Interviewer: The target is a response regulator receiver protein from Bacteroidota: MIKSNPKIFIVDDELLLSEMLTDYLKDQYEGFQIQSFSTGEACLQSLGEQPDVVVLDYYLNSKERDAANGIDILKQIKKRKRALPVIMLSSQESYGTAAQTIMYGAVHYVIKGQDAFKEIFELIKANV

The starting design is an 89-residue minibinder: FSSAAFRVEVEDELVARTFEQVLSNVPGAGVIKEPDGWILAVEEGSAEEALDVLSEIIRELKDEGDEDVRDRIEMFEDIYDKLDSLYNN

Backbone model:
């Protein structure tokens, strides 16, 4: 990990999960600057803050009407910030879902589970 | 991989990376990096599982993919056909 204070965006409409992941990552390294978004649209509006990595939920079925899903948000992130690493996070175990995220430019696909937070931390370290 | 393993050329980086991630749990299948590309290597005993994985990828990309992934769907189909031909012939 090269940067001393990497900026991490977490995009997930499950607020408890976002808080738990934030607490986990801060416990691993206090230098992380973490900002959470419950919608992909809010994340896109804040890309000018120059995050170093995005953790993006695959199923962004926000309680807001017309919220875009995680693949749509991934595509838009890569159009604006092609070099920005995106780690996809999903409860779904699917070869096709994993293939889809890689095809649209994610660096990795993480299945929500007991070791997901550790896997996310290791992926963040490898990409920042 | 044994010398008898089936080998299929992969010409696209994203297709190769997809194999690396989705086949990581198939012990007799994997990707070999070469100077000018990649090789999908599959032991005969793992060929049926690799073909099943390929089928699911193709089906999902056709169902939910857009024009941006169309050329890669064709690459997956070509790889499937080559591996299927080696395994069943």
């Amino acid at each position: 990990m090269i940067k001393s204070n990497p900026k991490i965006f977490i995009v997930d409409d499950e607020l408890l999960l976002s808080e738990m992941l934030t607490d986990y990552l801060k416990d691993q390294y206090e230098g992380f600057q973490i900002q959470s978004f419950s919608t992909g649209e809010a994340c896109l509006q804040s890309l000018g803050e120059q995050p170093d990595v995005v953790v993006l939920d695959y199923y962004l079925n926000s309680k807001e009407r017309d919220a875009a899903n995680g693949i749509d948000i991934l595509k838009q992130i890569k159009k604006r910030k092609r070099a920005l690493p995106v780690i996809m996070l999903s409860s779904q175990e699917s070869y096709g879902t994993a293939a889809q995220t890689i095809m649209y430019g994610a660096v990795h696909y993480v299945i929500k589970g007991q070791d997901a937070f550790k896997e996310i931390f290791e992926l963040i370290k490898a990409n920042v | 991989f044994s010398s008898a393993a089936f080998r299929v050329e992969v010409e696209d980086e994203l297709v190769a990376r997809t194999f690396e991630q989705v086949l990581s749990n198939v012990p007799g299948a994997g990707v070999i990096k070469e100077p000018d590309g990649w090789i999908l290597a599959v032991e005969e005993g793992s060929a049926e599982e690799a073909l099943d994985v390929l089928s699911e990828i193709i089906r999902e990309l056709k169902d939910e993919g857009d024009e941006d992934v169309r050329d890669r769907i064709e690459m997956f189909e070509d790889i499937y056909d080559k591996l299927d031909s080696l395994y069943n012939n």

Where do they meet?

Designer: Mainly along the target helix running from Tyr95 to Tyr104, and the nearby strand carrying His108 and Tyr109. Three binder helices and a loop cover this site. Every structure and effect here comes from computational prediction, with nothing measured in a lab.

Interviewer: Call the best design so far the parent. If V53L were the only difference from it, would binding remain the same?

Designer: Yes, predicted binding stays about the same. In binder helix 2, valine and leucine both rest against the target's Tyr95, so there seems to be room for the extra carbon but little reward. The parent keeps valine.

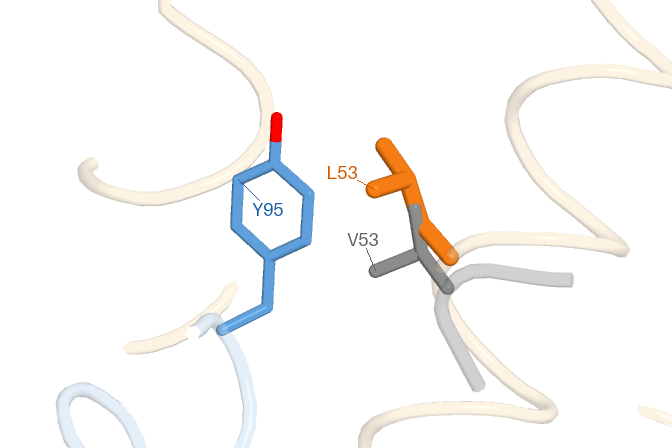
V53L beside target Tyr95, with the old side chain gray, the new one orange and target residues blue. Each close-up shows one of several predicted models, with close polar atoms joined by dashes; the text counts only contacts that most of the models share.

Interviewer: True or false: R17E+I57Y strengthens binding.

Designer: False; predicted binding gets far weaker. The parent's Arg17 lies against target Ile102 and hydrogen-bonds to the backbone of Ala106, while its Ile57 meets target Tyr95 and Ala99. The mutant cannot be placed reliably. Glutamate cannot donate that hydrogen bond and tyrosine may crowd the target helix, so either could be responsible.

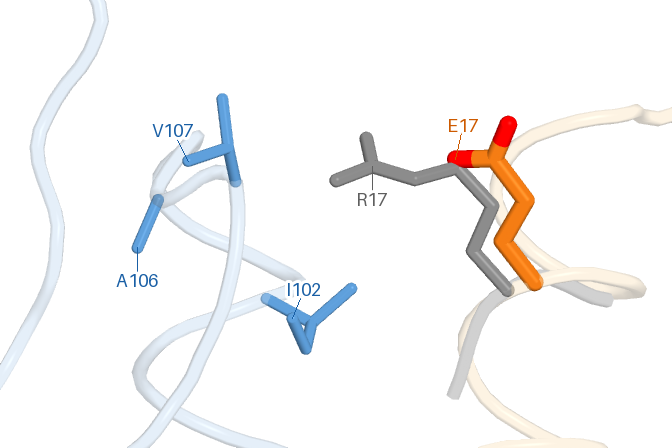
R17E laid onto the parent's pose, near target Ile102, Ala106 and Val107.

Interviewer: How does Q21K+R72L stack up against the parent?

Designer: Far behind it in the prediction, with no dependable binding arrangement. Binder Gln21 normally touches the target strand and hydrogen-bonds to the backbone of Tyr109, and binder Arg72 leans on target Met103. Lysine may suit the strand poorly, or leucine may lack arginine's reach.

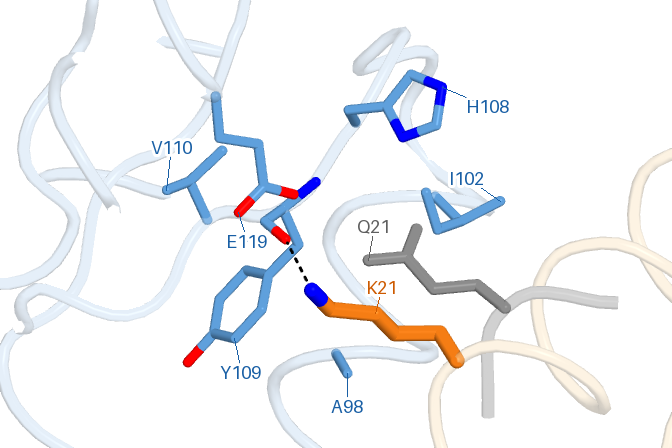
Q21K near target Ile102, His108 and Tyr109.

Interviewer: Would V53L+D66N bind any differently from the parent?

Designer: Yes, it is expected to bind more weakly, and its placement is uncertain. V53L alone is neutral, which points toward D66N. In the binder's loop, Asp66 forms a salt bridge with target Lys75 and hydrogen-bonds to Tyr104. Asparagine keeps the shape but removes a charge that may support both interactions.

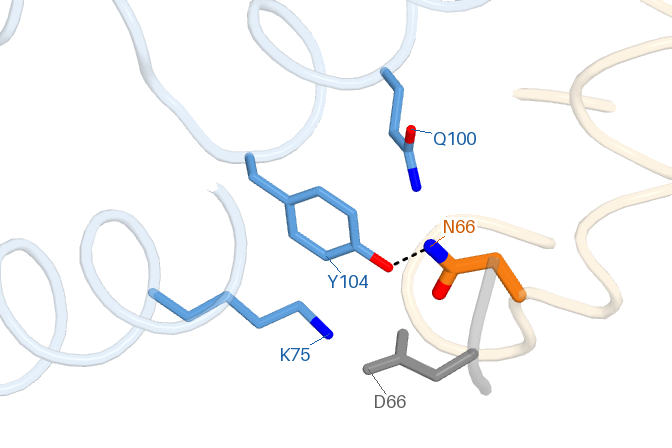
D66N near target Lys75, Gln100 and Tyr104.

Interviewer: If V22Y were the only change, would binding remain the same?

Designer: No, computed binding drops sharply, and no credible pose emerges. Val22 in binder helix 1 sits against target Tyr95, and a large aromatic ring probably cannot fit where that compact side chain does.

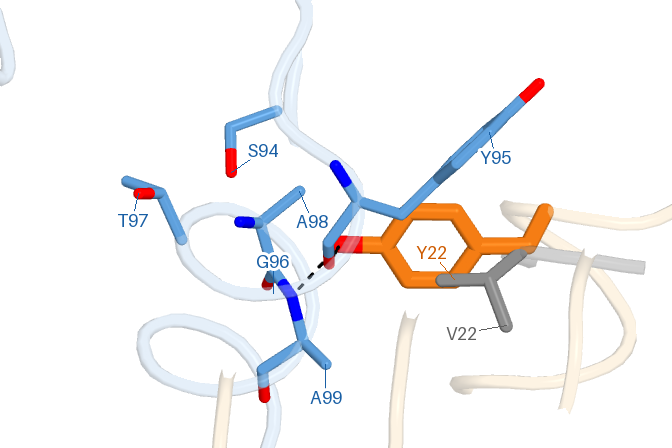
V22Y beside the target stretch from Ser94 to Ala99.

Interviewer: True or false: D66W strengthens binding.

Designer: False; modelled binding gets weaker. Tryptophan still touches target Tyr104, but the hydrogen bonds to it and the salt bridge to Lys75 disappear. Together with the asparagine mutant, this suggests that the loop benefits from aspartate's polar interactions in a way that bulk cannot replace.

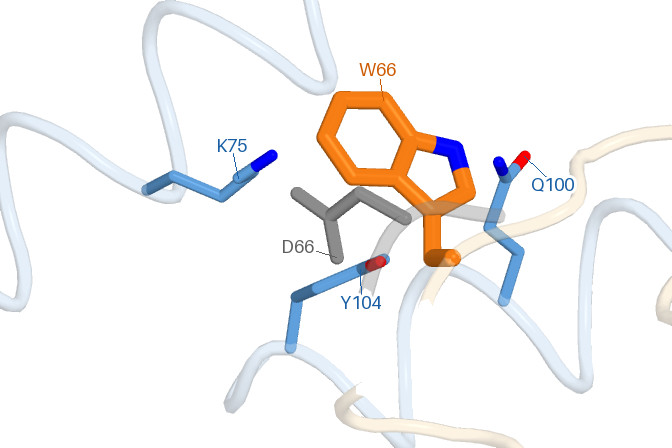
D66W with target Lys75, Gln100 and Tyr104.

Interviewer: How does V15L compare with the parent?

Designer: It falls behind in predicted binding. Binder Val15 only grazes target Met103, and leucine makes no lasting target contact. Other contacts shift both ways, with binder Val22 leaving target Tyr95 and binder Glu60 gaining hydrogen bonds. The effect may be indirect, as the local contacts don't explain it.

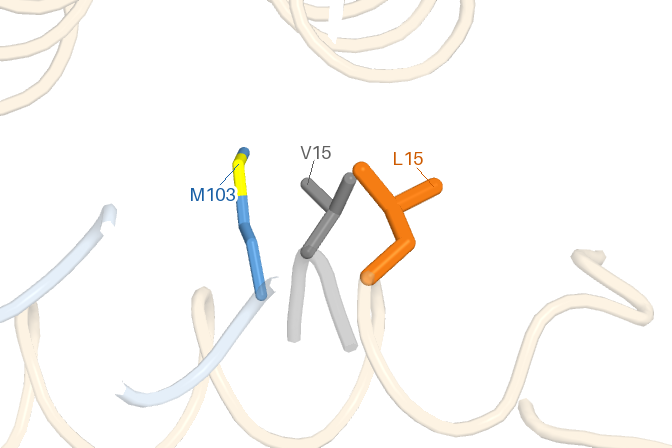
V15L near target Met103.

Interviewer: Would D68Y make any difference to binding?

Designer: No, essentially none is predicted. Asp68 in binder helix 3 just brushes target Tyr104. Tyrosine makes fuller contact with that ring, but extra packing here apparently adds little, and the substitution is not carried forward.

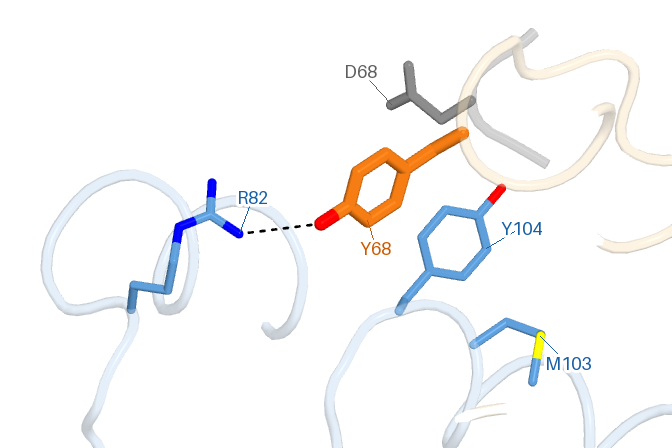
D68Y with target Arg82, Met103 and Tyr104.

Interviewer: With E60L as the only difference, would binding stay the same?

Designer: No, it is predicted to decrease. Glu60 in binder helix 2 lies over target Gly96, near the start of the target helix, whereas the mutant has no trustworthy pose. Helix starts expose backbone amides, which plausibly suit a carboxylate better than a hydrocarbon.

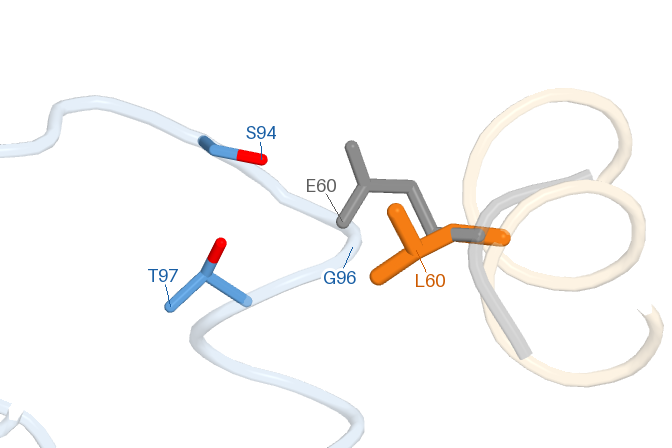
E60L near target Ser94, Gly96 and Thr97.

Interviewer: True or false: T18F improves binding.

Designer: False; expected binding is much weaker. Thr18 in binder helix 1 fits against target Ala99. Such small side chains let helices approach closely, and phenylalanine may hold them apart, although the mutant's pose is too uncertain to show that.

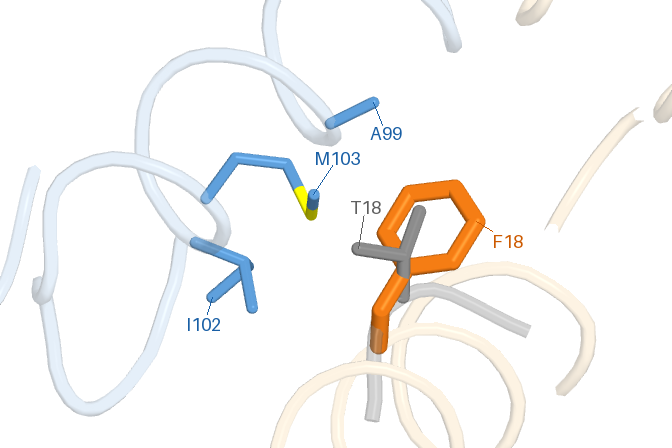
T18F facing target Ala99, Ile102 and Met103.

Interviewer: How does L14D stack up?

Designer: Roughly level with the parent in the prediction. Aspartate touches target Met103 as leucine does, though binder Leu61 loses contact with that methionine and binder Asp66 loses its backbone hydrogen bond to target Tyr104. The tolerance for charge suggests a partly exposed position. The parent keeps Leu14.

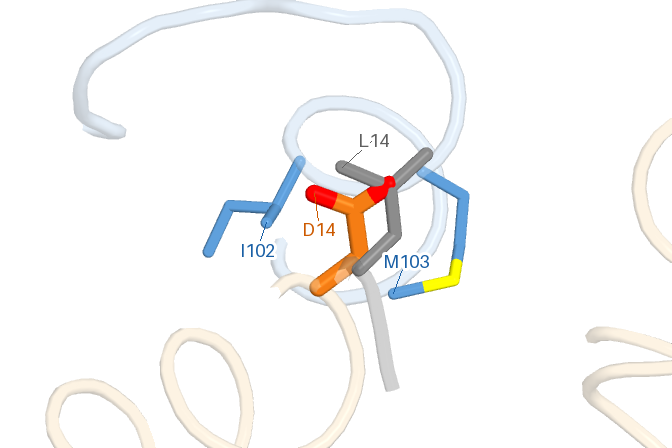
L14D beside target Ile102 and Met103.

Interviewer: Would E64M bind any differently?

Designer: Yes, it is predicted to bind more strongly, and it becomes the parent. Glu64 in binder helix 2 scarcely reaches target Tyr58 and Gln100, while methionine settles against Gly96, Thr97 and Gln100. Its flexible, nonpolar chain probably covers surface that glutamate leaves unused. Binder Glu60 also gains hydrogen bonds to target Ser94 and the Gly96 backbone. Binder Asp66 loses its salt bridge to target Lys75, so that pairing appears dispensable here.

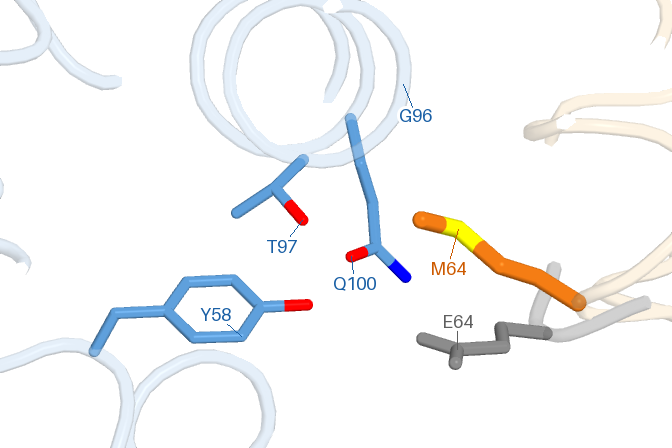
E64M with target Tyr58, Gly96, Thr97 and Gln100.

Interviewer: If Q21F+E60N were all that differed from this new parent, would binding remain the same?

Designer: No, modelled binding falls steeply. Binder Phe21 touches target Ala98, His108 and Tyr109 but lacks glutamine's hydrogen bond to the target backbone, made in this parent at Val107. Binder Asn60 stays on target Gly96 but loses glutamate's bonds to Ser94 and the neighboring backbone. Either loss could account for the drop.

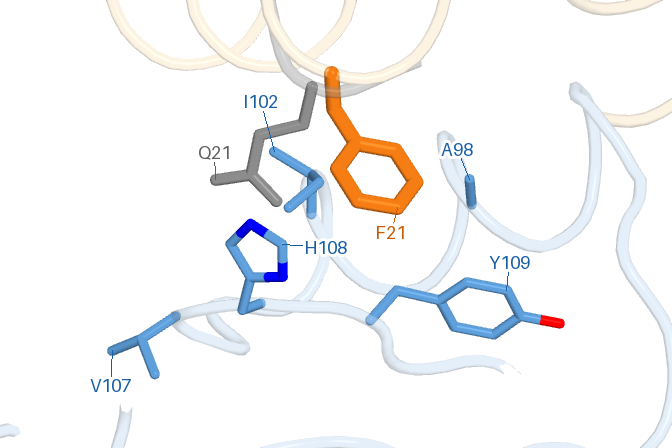
Q21F among target Ala98, Val107, His108 and Tyr109.

Interviewer: True or false: E60Y+D68V strengthens binding.

Designer: False; computed binding weakens. Binder Tyr60 hydrogen-bonds to target Gln100 but gives up the bonds at the helix start. Binder Val68 still touches target Tyr104, without the salt bridge that Asp68 makes to target Lys75 in this parent. The new contacts seem not to repay those losses, though the two effects cannot be separated.

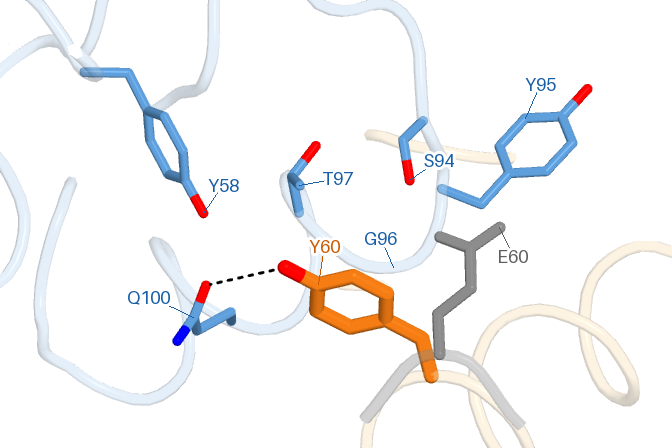
E60Y near target Ser94, Gly96, Thr97 and Gln100.

Interviewer: Where does Q21D+E56Y stand against the parent?

Designer: Far behind on predicted binding, with no convincing pose. Aspartate is shorter than the binder's Gln21 and cannot donate a hydrogen bond to the target backbone. That fits the other mutants at this position, but replacing binder Glu56, which rests on target Tyr95, may also contribute.

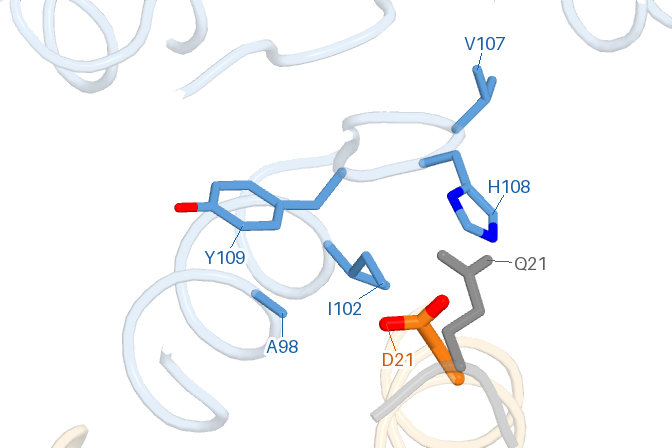
Q21D near target Ile102, Val107 and His108.

Interviewer: Would T18L bind differently?

Designer: Yes, far more weakly, according to the prediction. The parent's Thr18 nestles against target Ala99 and Ile102, and the mutant has no well-defined placement. Leucine and phenylalanine are both larger and less polar than threonine, and limited room is a likely explanation for both.

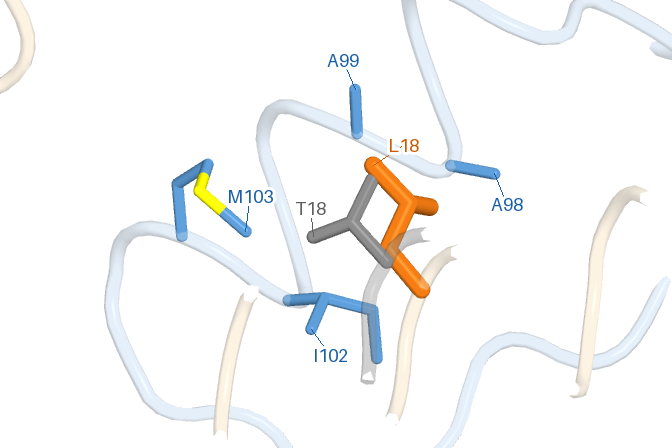
T18L facing target Ala98, Ala99, Ile102 and Met103.

Interviewer: If F19L+V69L were the only difference, would binding remain the same?

Designer: No, it is predicted to increase, and both substitutions pass into the parent. Binder position 19 has no persistent target contact before or after. In helix 3, Leu69 meets target Met103 and Tyr104, as valine does. It may fit them more snugly, or Leu19 may adjust the binder's own packing, but the contacts don't settle which matters.

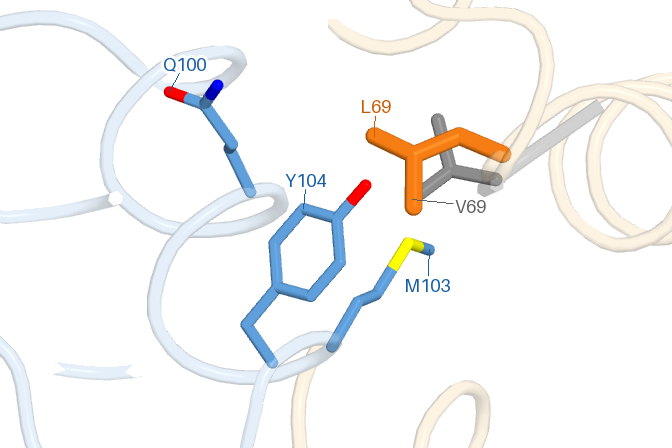
V69L beside target Gln100, Met103 and Tyr104.

Interviewer: True or false: L61S strengthens binding.

Designer: False; predicted binding gets weaker. Leu61 in binder helix 2 spans target Ala99, Gln100 and Met103, while serine only skims Gly96. The small polar side chain probably leaves a gap in the middle of the interface, and the parent keeps leucine.

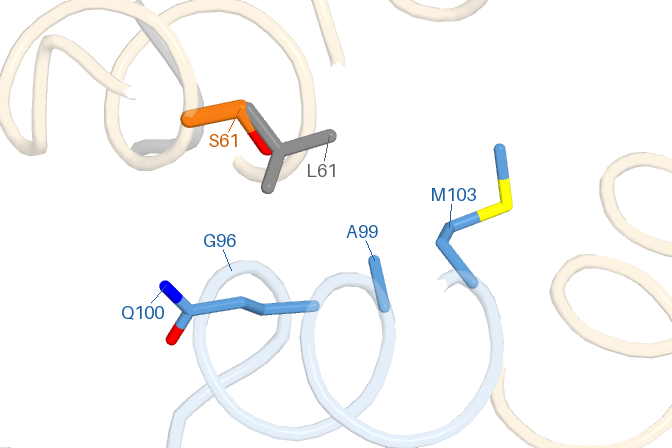
L61S with target Gly96, Ala99, Gln100 and Met103.

Interviewer: Which design ranks best overall?

Designer: The one carrying F19L+E64M+V69L. Its interface is confidently modelled, and its predicted binding is far better than the starting design's. Its sequence is: FSSAAFRVEVEDELVARTLEQVLSNVPGAGVIKEPDGWILAVEEGSAEEALDVLSEIIRELKDMGDEDLRDRIEMFEDIYDKLDSLYNN

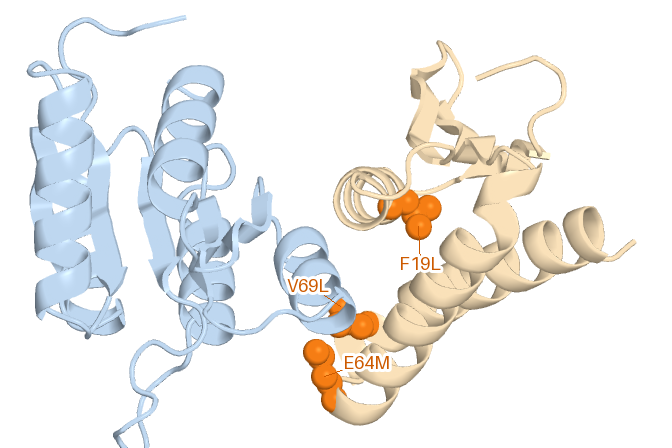
The whole final complex, with the target pale blue, the binder pale orange and the side chains of F19L+E64M+V69L as orange spheres.

Interviewer: So what does this target want from a binder?

Designer: The predictions favor nonpolar packing along the target helix, with hydrogen bonds around it. Binder Leu61 and Met64 cover the target from Gly96 to Met103, and binder Leu69 meets Met103 and Tyr104, though its benefit is seen only together with Leu19. Compact side chains are preferred at binder Thr18 and Val22, facing target Ala99 and Tyr95.

Among the binder's polar residues, they favor Glu60 at the start of the target helix and Asp66 beside target Tyr104. Binder Arg17 and Gln21, which bond to the target backbone, also look worth keeping, although that evidence comes from paired substitutions. Binder positions 14, 53 and 68 each tolerate a change without a gain. What the predictions discourage is adding bulk at 15, 18 or 22, putting a small polar residue at 61, and trading side-chain hydrogen bonds to the target for hydrophobic contact.